# Designing a minibinder for an SprT-like protein

How does a small protein satisfy an exposed strand, whose backbone offers hydrogen bonds, while also covering the greasy helical surface beside it? That is the problem at this site on an SprT-like domain-containing protein from Bryobacterales.

Here is the target: MRAYRGRLHSGEGPGEQVHAASFLRKRELVLDTSLKHDSIELARILTHEIFHFVWWRLGNRTRLEWQALIEEEFARGAMGELGWSAEARKKCLSVEDRHDRTRIWRDYICESFCDTAAWIYSGVSEHEEFTLKPRFRTIRRDWFDQLTRHHGGALRI

And here is our starting binder, 66 residues long: MSEEELKSRLNAKKLVSDFPEYAEELIKEGKATGTYDENGEIKTVRIRMTPEVAKRIMEIIEEARQ

Predicted starting complex, target first:
Amino acid sequence: MRAYRGRLHSGEGPGEQVHAASFLRKRELVLDTSLKHDSIELARILTHEIFHFVWWRLGNRTRLEWQALIEEEFARGAMGELGWSAEARKKCLSVEDRHDRTRIWRDYICESFCDTAAWIYSGVSEHEEFTLKPRFRTIRRDWFDQLTRHHGGALRI
Amino acid sequence: MSEEELKSRLNAKKLVSDFPEYAEELIKEGKATGTYDENGEIKTVRIRMTPEVAKRIMEIIEEARQ
């Protein structure tokens, strides 16, 4: 399954190969049935995709606070991420992407939020894709704890 | 295998059972649909993510974390 121009396609062709996609304006989630055979990936992917809906409903101030947390990680030389979606995008960032806050940068920021949420909420505590150093993980978890406290212990989905 | 890893695998097993069951319920209720190949086999599942459905999926995930 591949995502291209806001649509899903089967087989070979243009677009990135995906197992799931969220369509925020239509409020739909699409899943590849192959995920039913990999319970760890199902948990991580479901949580990741649901948090795209959470991200969509965050106020701009909150999104900028997350961006500032990530910018501080870069300033401190942090390497790694909490999932392939974020790490792949992080590796593709140019200096110009970071400086000018391009679409590529904004996509990375969103994916870092969603992969971090999957790390916190999916029930999967160990995974080869968790490459961010523990001290940065603690900072991210604290940020999410504050986010949920601000919303009375529950996030709007 | 660590104790933490064992717990993660056990929780993931519960999810593999509970989520497909809920997805089938959603299809039965018209809140989800499948896409099909030329042989009539399901390839993808499309879920209508109302606030109620999203909340229930998160509950299933949280219950599986125990």

Every structure and outcome we discuss is a model prediction, and experiments could tell a different story. Substitutions always refer to the binder, and each variant is built on the running best and compared with it.

## 1. T44L/M49W

We begin with binder T44, which rests on target D32, and binder M49, which touches target R27, E28, L29 and F53. With T44L/M49W in place, predicted binding falls steeply. The leucine keeps its contact. The tryptophan reaches target I50 and I157 but loses E28 and some hydrogen bonding to R27. Its ring may be too bulky, though either substitution could be responsible.

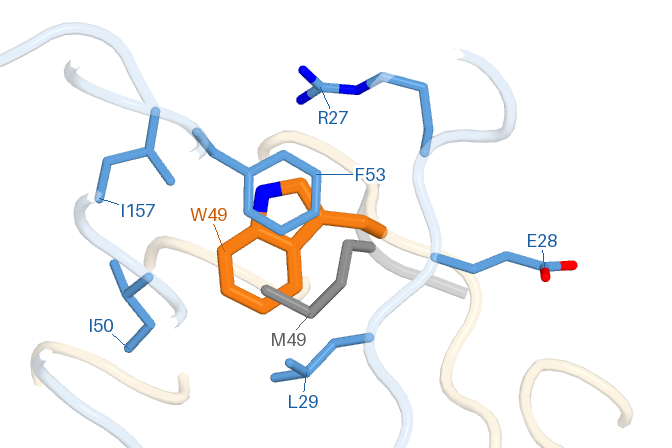
M49W beside target R27, L29, I50 and F53, with the old side chain gray, the new one orange and target residues blue. These views use one predicted model apiece and draw its polar contacts as dashes; the description keeps to bonds found in a majority of the models.

## 2. M58I

In the binder's second helix, M58 lies against target I50, F51 and I157. With M58I, computed binding comes out weaker than for the running best. Contact with target F51 disappears, probably because branched isoleucine lacks methionine's reach.

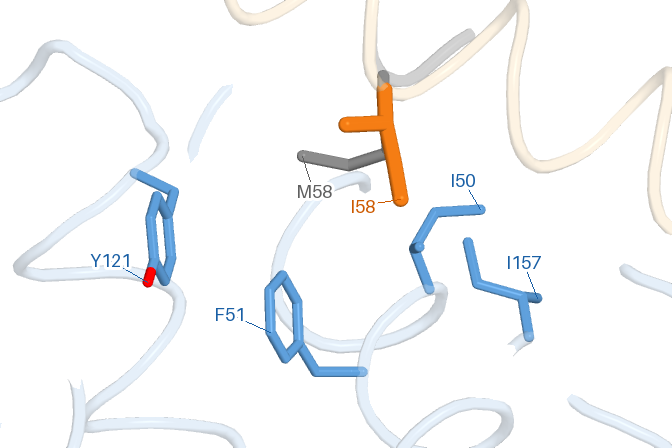
M58I with target I50, F51, Y121 and I157.

## 3. M49P

Back to binder M49, whose backbone hydrogen-bonds to target R27. With M49P, the modelled affinity for the target falls sharply. Proline still touches target R27, E28 and F53, but the hydrogen bonds and the L29 contact vanish. Its lack of an amide hydrogen likely explains much of the loss.

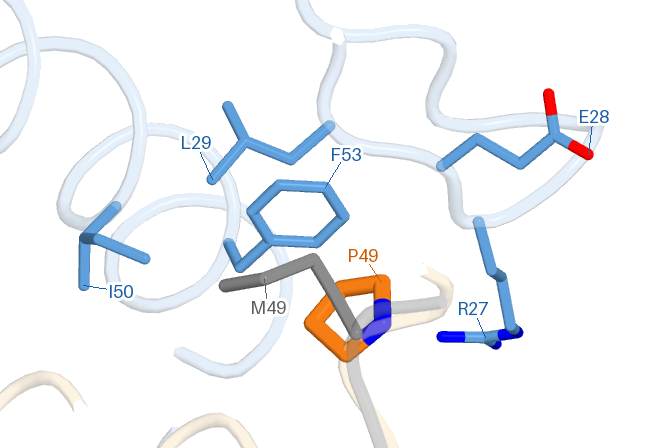
M49P with target R27, E28, L29 and F53.

## 4. E41N

Binder E41 sits in a loop without a consistent partner. It seems that E41N is inconsequential for predicted binding. The asparagine only grazes target K36, so there is apparently little at stake.

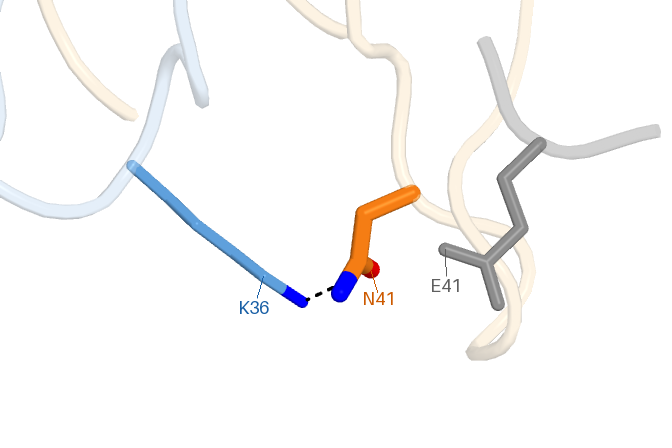
E41N near target K36, with the old binder superimposed on the new pose.

## 5. E5A

In the binder's first helix, E5 sits near another negative charge, target E126. The thing to know about E5A is that it leaves the computed interaction about as strong as before. Alanine removes the charge and brushes target S125. Perhaps water already screens the repulsion.

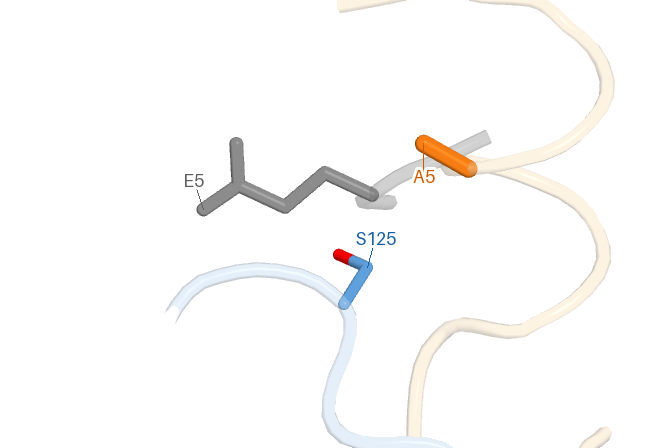
E5A near target S125, with the old binder superimposed on the new pose.

## 6. S8Q/L15Y/K43A/I61Y

Binder S8 hydrogen-bonds to target G123 and S125, and binder K43 to target T33. The binder's L15 and I61 touch target A43 and L46, respectively. With these substitutions in place, predicted binding falls. The glutamine finds no stable partner, the alanine keeps the backbone bonds, and both tyrosines make contact. Losing serine's hydrogen bonds is one plausible cause.

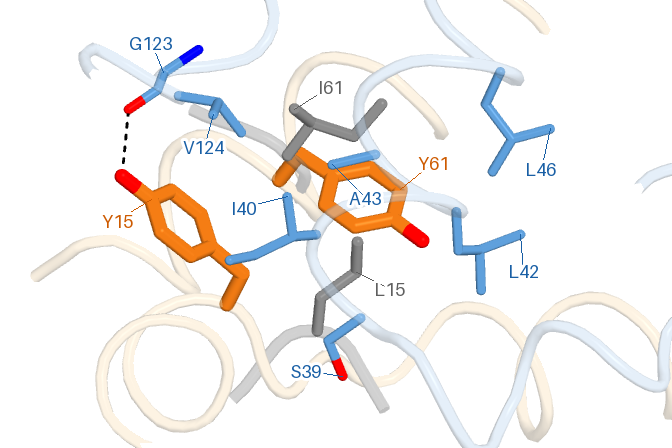
L15Y/I61Y with target I40, A43, L46 and V124, the old binder superimposed on the new pose.

## 7. E5Q/K43G/R46P/P51A

Alongside binder E5 and K43, near target E126 and T33, this changes binder R46, salt-bridged to target E28, and binder P51, which skims target R27. Modelled binding comes out far weaker than for the running best. No reliable arrangement emerges, so we can only suspect that proline and glycine disrupt the binder's pairing strand.

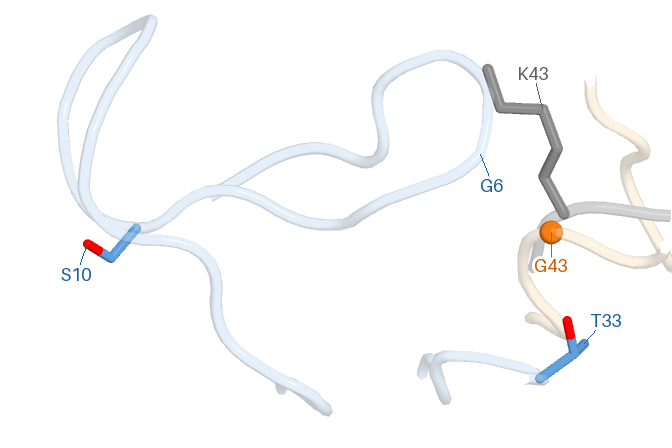
K43G with target G6, S10 and T33.

## 8. A54G

Binder A54, in the second helix, leans on target I157. With A54G, the predicted affinity rises, and this becomes the running best. Glycine makes only glancing contact with target I50 and I157, while binder M49 takes over an I157 contact from binder M58. Removing a methyl group may let the neighbors settle more comfortably.

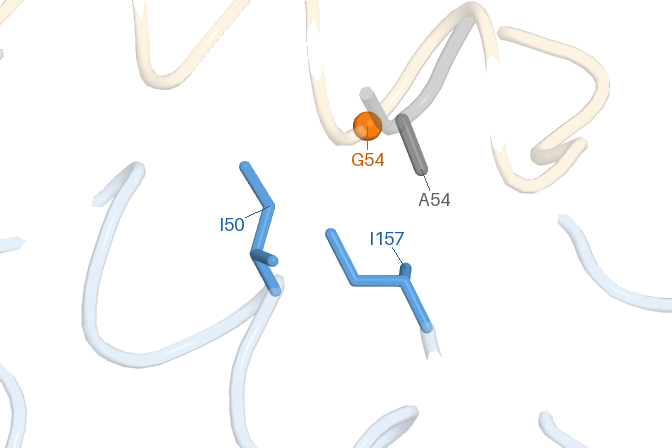
A54G with target I50 and I157.

## 9. I42Q/I47N/P51A/G54W

Binder I47 pairs its backbone with target L29, while binder I42, P51 and G54 touch the target only lightly. It seems that this combination is highly unfavorable to computed binding. The binder's placement becomes uncertain. Tryptophan may crowd position 54, or asparagine may unsettle the strand, but we cannot separate the effects.

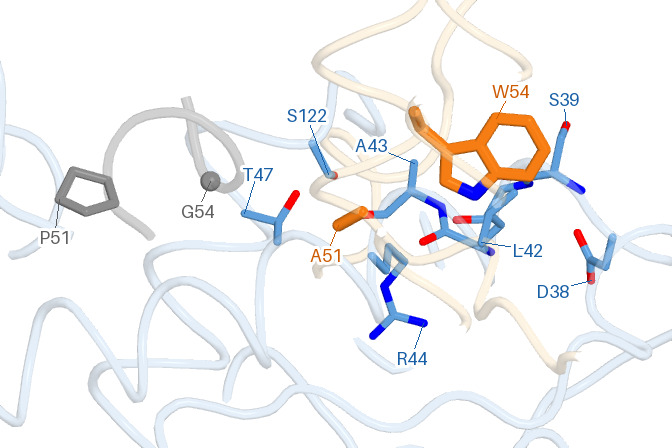
G54W/P51A, superimposed on the earlier design's pose, with target S39, I40, A43 and T47.

## 10. P20L/E41D

Binder P20 has no lasting contact, and binder E41 by now forms a salt bridge with target K36. The thing to know about P20L/E41D is that it strengthens the predicted interaction, so both substitutions carry forward. Leucine reaches target T33, and aspartate preserves the bridge. The added packing may help, although neither change is tested alone.

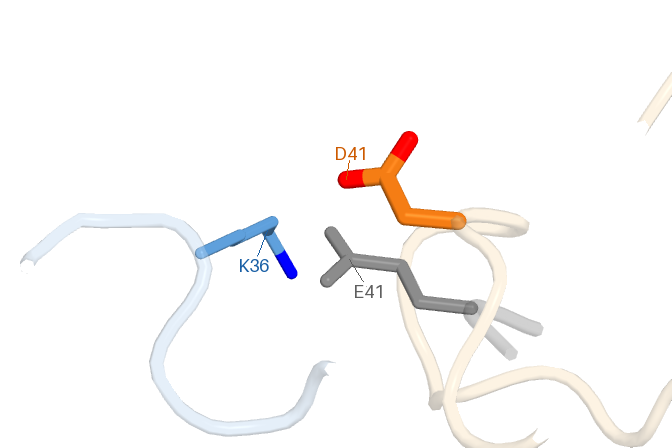
E41D with target K36.

## 11. K13E/L15Q/E21P/E62D

Binder L15 touches target A43 and S122, and binder E62 touches target Y121. Binder K13 grazes target S39, while binder E21 has no regular partner. With these substitutions in place, modelled binding rises, and we keep them all. Glutamine stays against target A43 and hydrogen-bonds to the S122 backbone. That bond is a plausible contributor, since the other new residues make little or no contact.

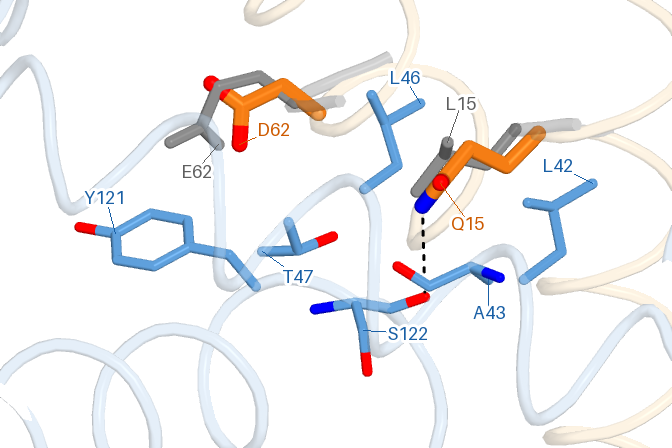
L15Q/E62D with target A43, Y121 and S122.

## 12. F19L/I61Y

Binder F19 covers target L31 and L46, and binder I61 meets target T47, I50 and Y121. With F19L/I61Y, predicted binding comes out much weaker than for the running best. Leucine loses target L31, while tyrosine adds a hydrogen bond to target T47. Lost hydrophobic cover or extra bulk may outweigh that bond.

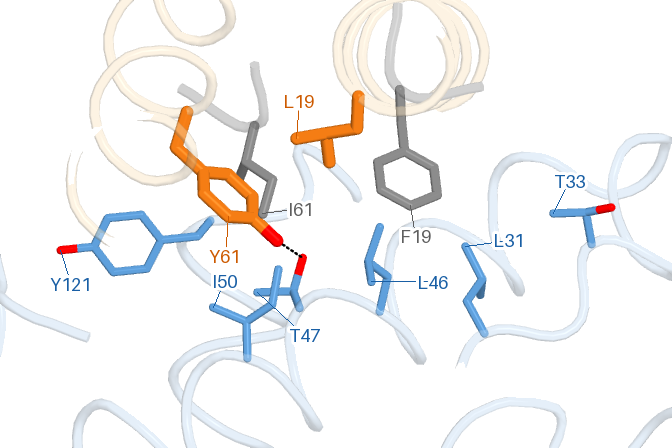
F19L/I61Y with target L31, L46, T47 and Y121.

## 13. Q15Y/V16W/T44M/I61T

Binder Q15 bonds to target S122, and binder V16 contacts target S39 and L42. Binder T44 skims the target strand, and binder I61 touches target T47, I50 and Y121. With this set, computed affinity falls steeply. The larger side chains find new partners, but the bond to target S122 goes, and threonine retains only target Y121. Those losses may matter more than the gains.

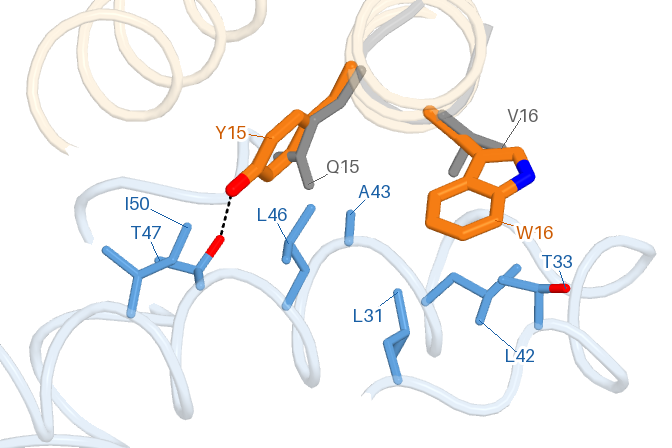
Q15Y/V16W with target T33, L42, A43, L46 and T47.

## 14. K7M/Q15N/D41I/K43Y

Binder K7 brushes target G123, while binder Q15, D41 and K43 make polar contacts with target S122, K36 and the T33–S34 backbone, respectively. It seems that this set is strongly unfavorable to predicted binding. The links to target S122, K36 and S34 disappear, and methionine finds no steady partner. Asparagine may be too short to replace glutamine, though the blame could be shared.

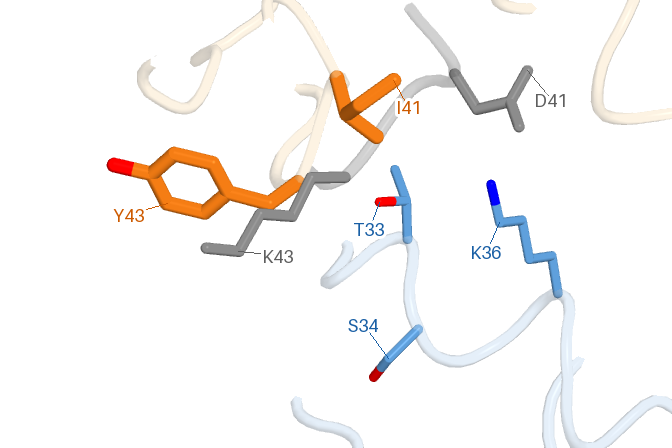
D41I/K43Y with target T33, S34 and K36.

## 15. E5Q/R46A/M49F/I61P

Binder E5 neighbors target E126, binder R46 and M49 engage the target strand, and binder I61 meets the target helices. The thing to know here is that the modelled interaction weakens greatly. There is no dependable structure to inspect, but a proline within a helix and the removal of the salt bridge to target E28 are reasonable suspects.

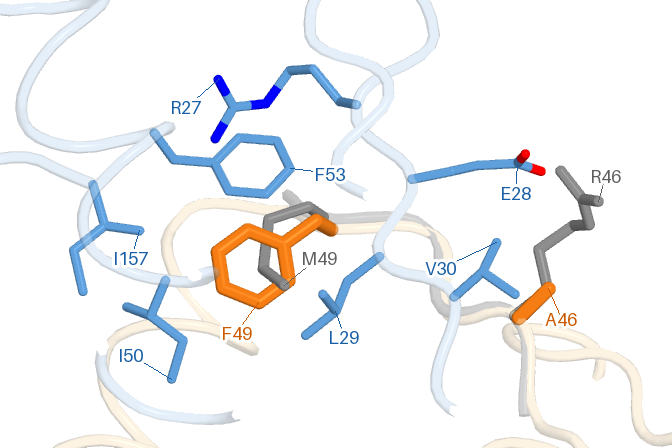
R46A/M49F with target R27, E28, V30 and F53.

## 16. D41S

Binder D41 pairs its charge with target K36. With D41S in place, predicted binding stays roughly level, so we retain aspartate. Serine scarcely reaches the lysine, which suggests that this salt bridge contributes little.

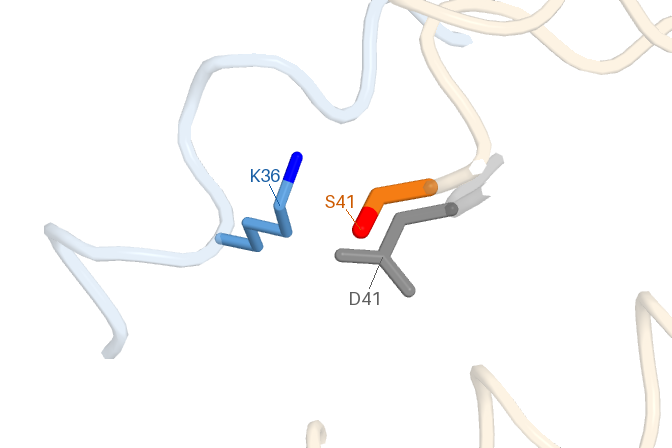
D41S with target K36.

## 17. L20I/K55E

Binder L20 rests on target T33, and binder K55 just reaches target I157. With L20I/K55E, computed binding comes out about equal to the running best, which stays unchanged. Isoleucine keeps target T33 and adds K36, while glutamate remains peripheral. Both changes appear to preserve the local fit.

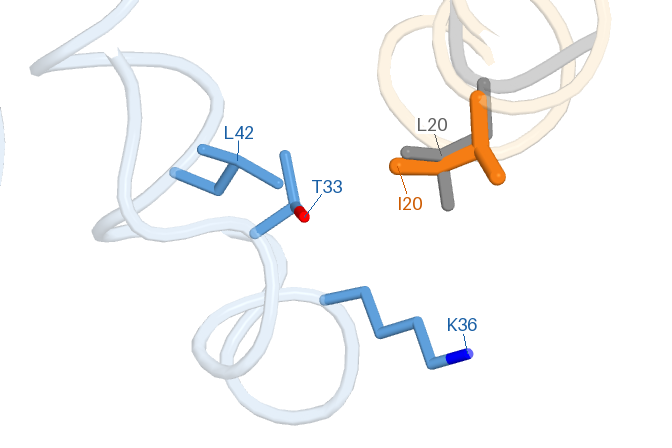
L20I with target T33, K36 and L42.

## What this target wants

The overall best is variant 11, carrying K13E/L15Q/P20L/E21P/E41D/A54G/E62D. It is predicted to bind far better than the start, with a confidently modelled interface.

Its sequence is: MSEEELKSRLNAEKQVSDFLPYAEELIKEGKATGTYDENGDIKTVRIRMTPEVGKRIMEIIDEARQ

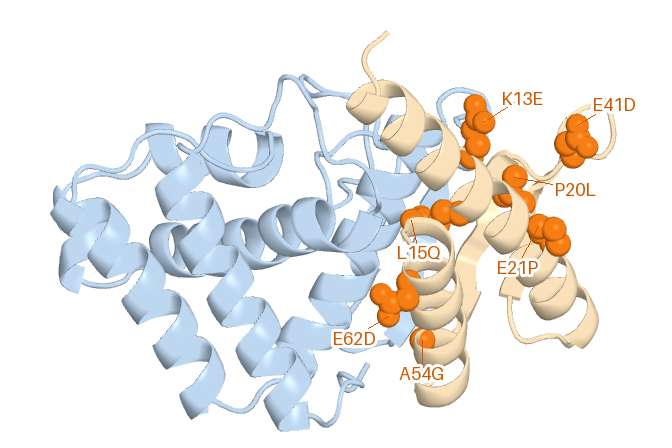
The final complex, with the target pale blue, the binder pale orange and side chains that differ from the start as orange spheres.

The predictions favor an intact strand pairing, with the backbones of binder K43, V45, I47 and M49 bonded to target T33, L31, L29 and R27, and binder R46 beside target E28. Next to it, they favor well-fitted hydrophobic side chains on the binder: phenylalanine at 19, flexible methionines at 49 and 58, and isoleucines at 57 and 61, with tiny glycine at 54. Single substitutions support the choices at 49, 54 and 58 most directly.

Along the binder's first helix, the favored design has hydrogen-bonding serine at 8 and glutamine at 15, plus an aliphatic residue at 20. Charge at binder positions 5 and 41 seems to matter little. The predictions argue against proline at 49 and, from combined substitutions only, against proline at 46 or 61 and large aromatic rings at 15, 16, 49, 54 or 61.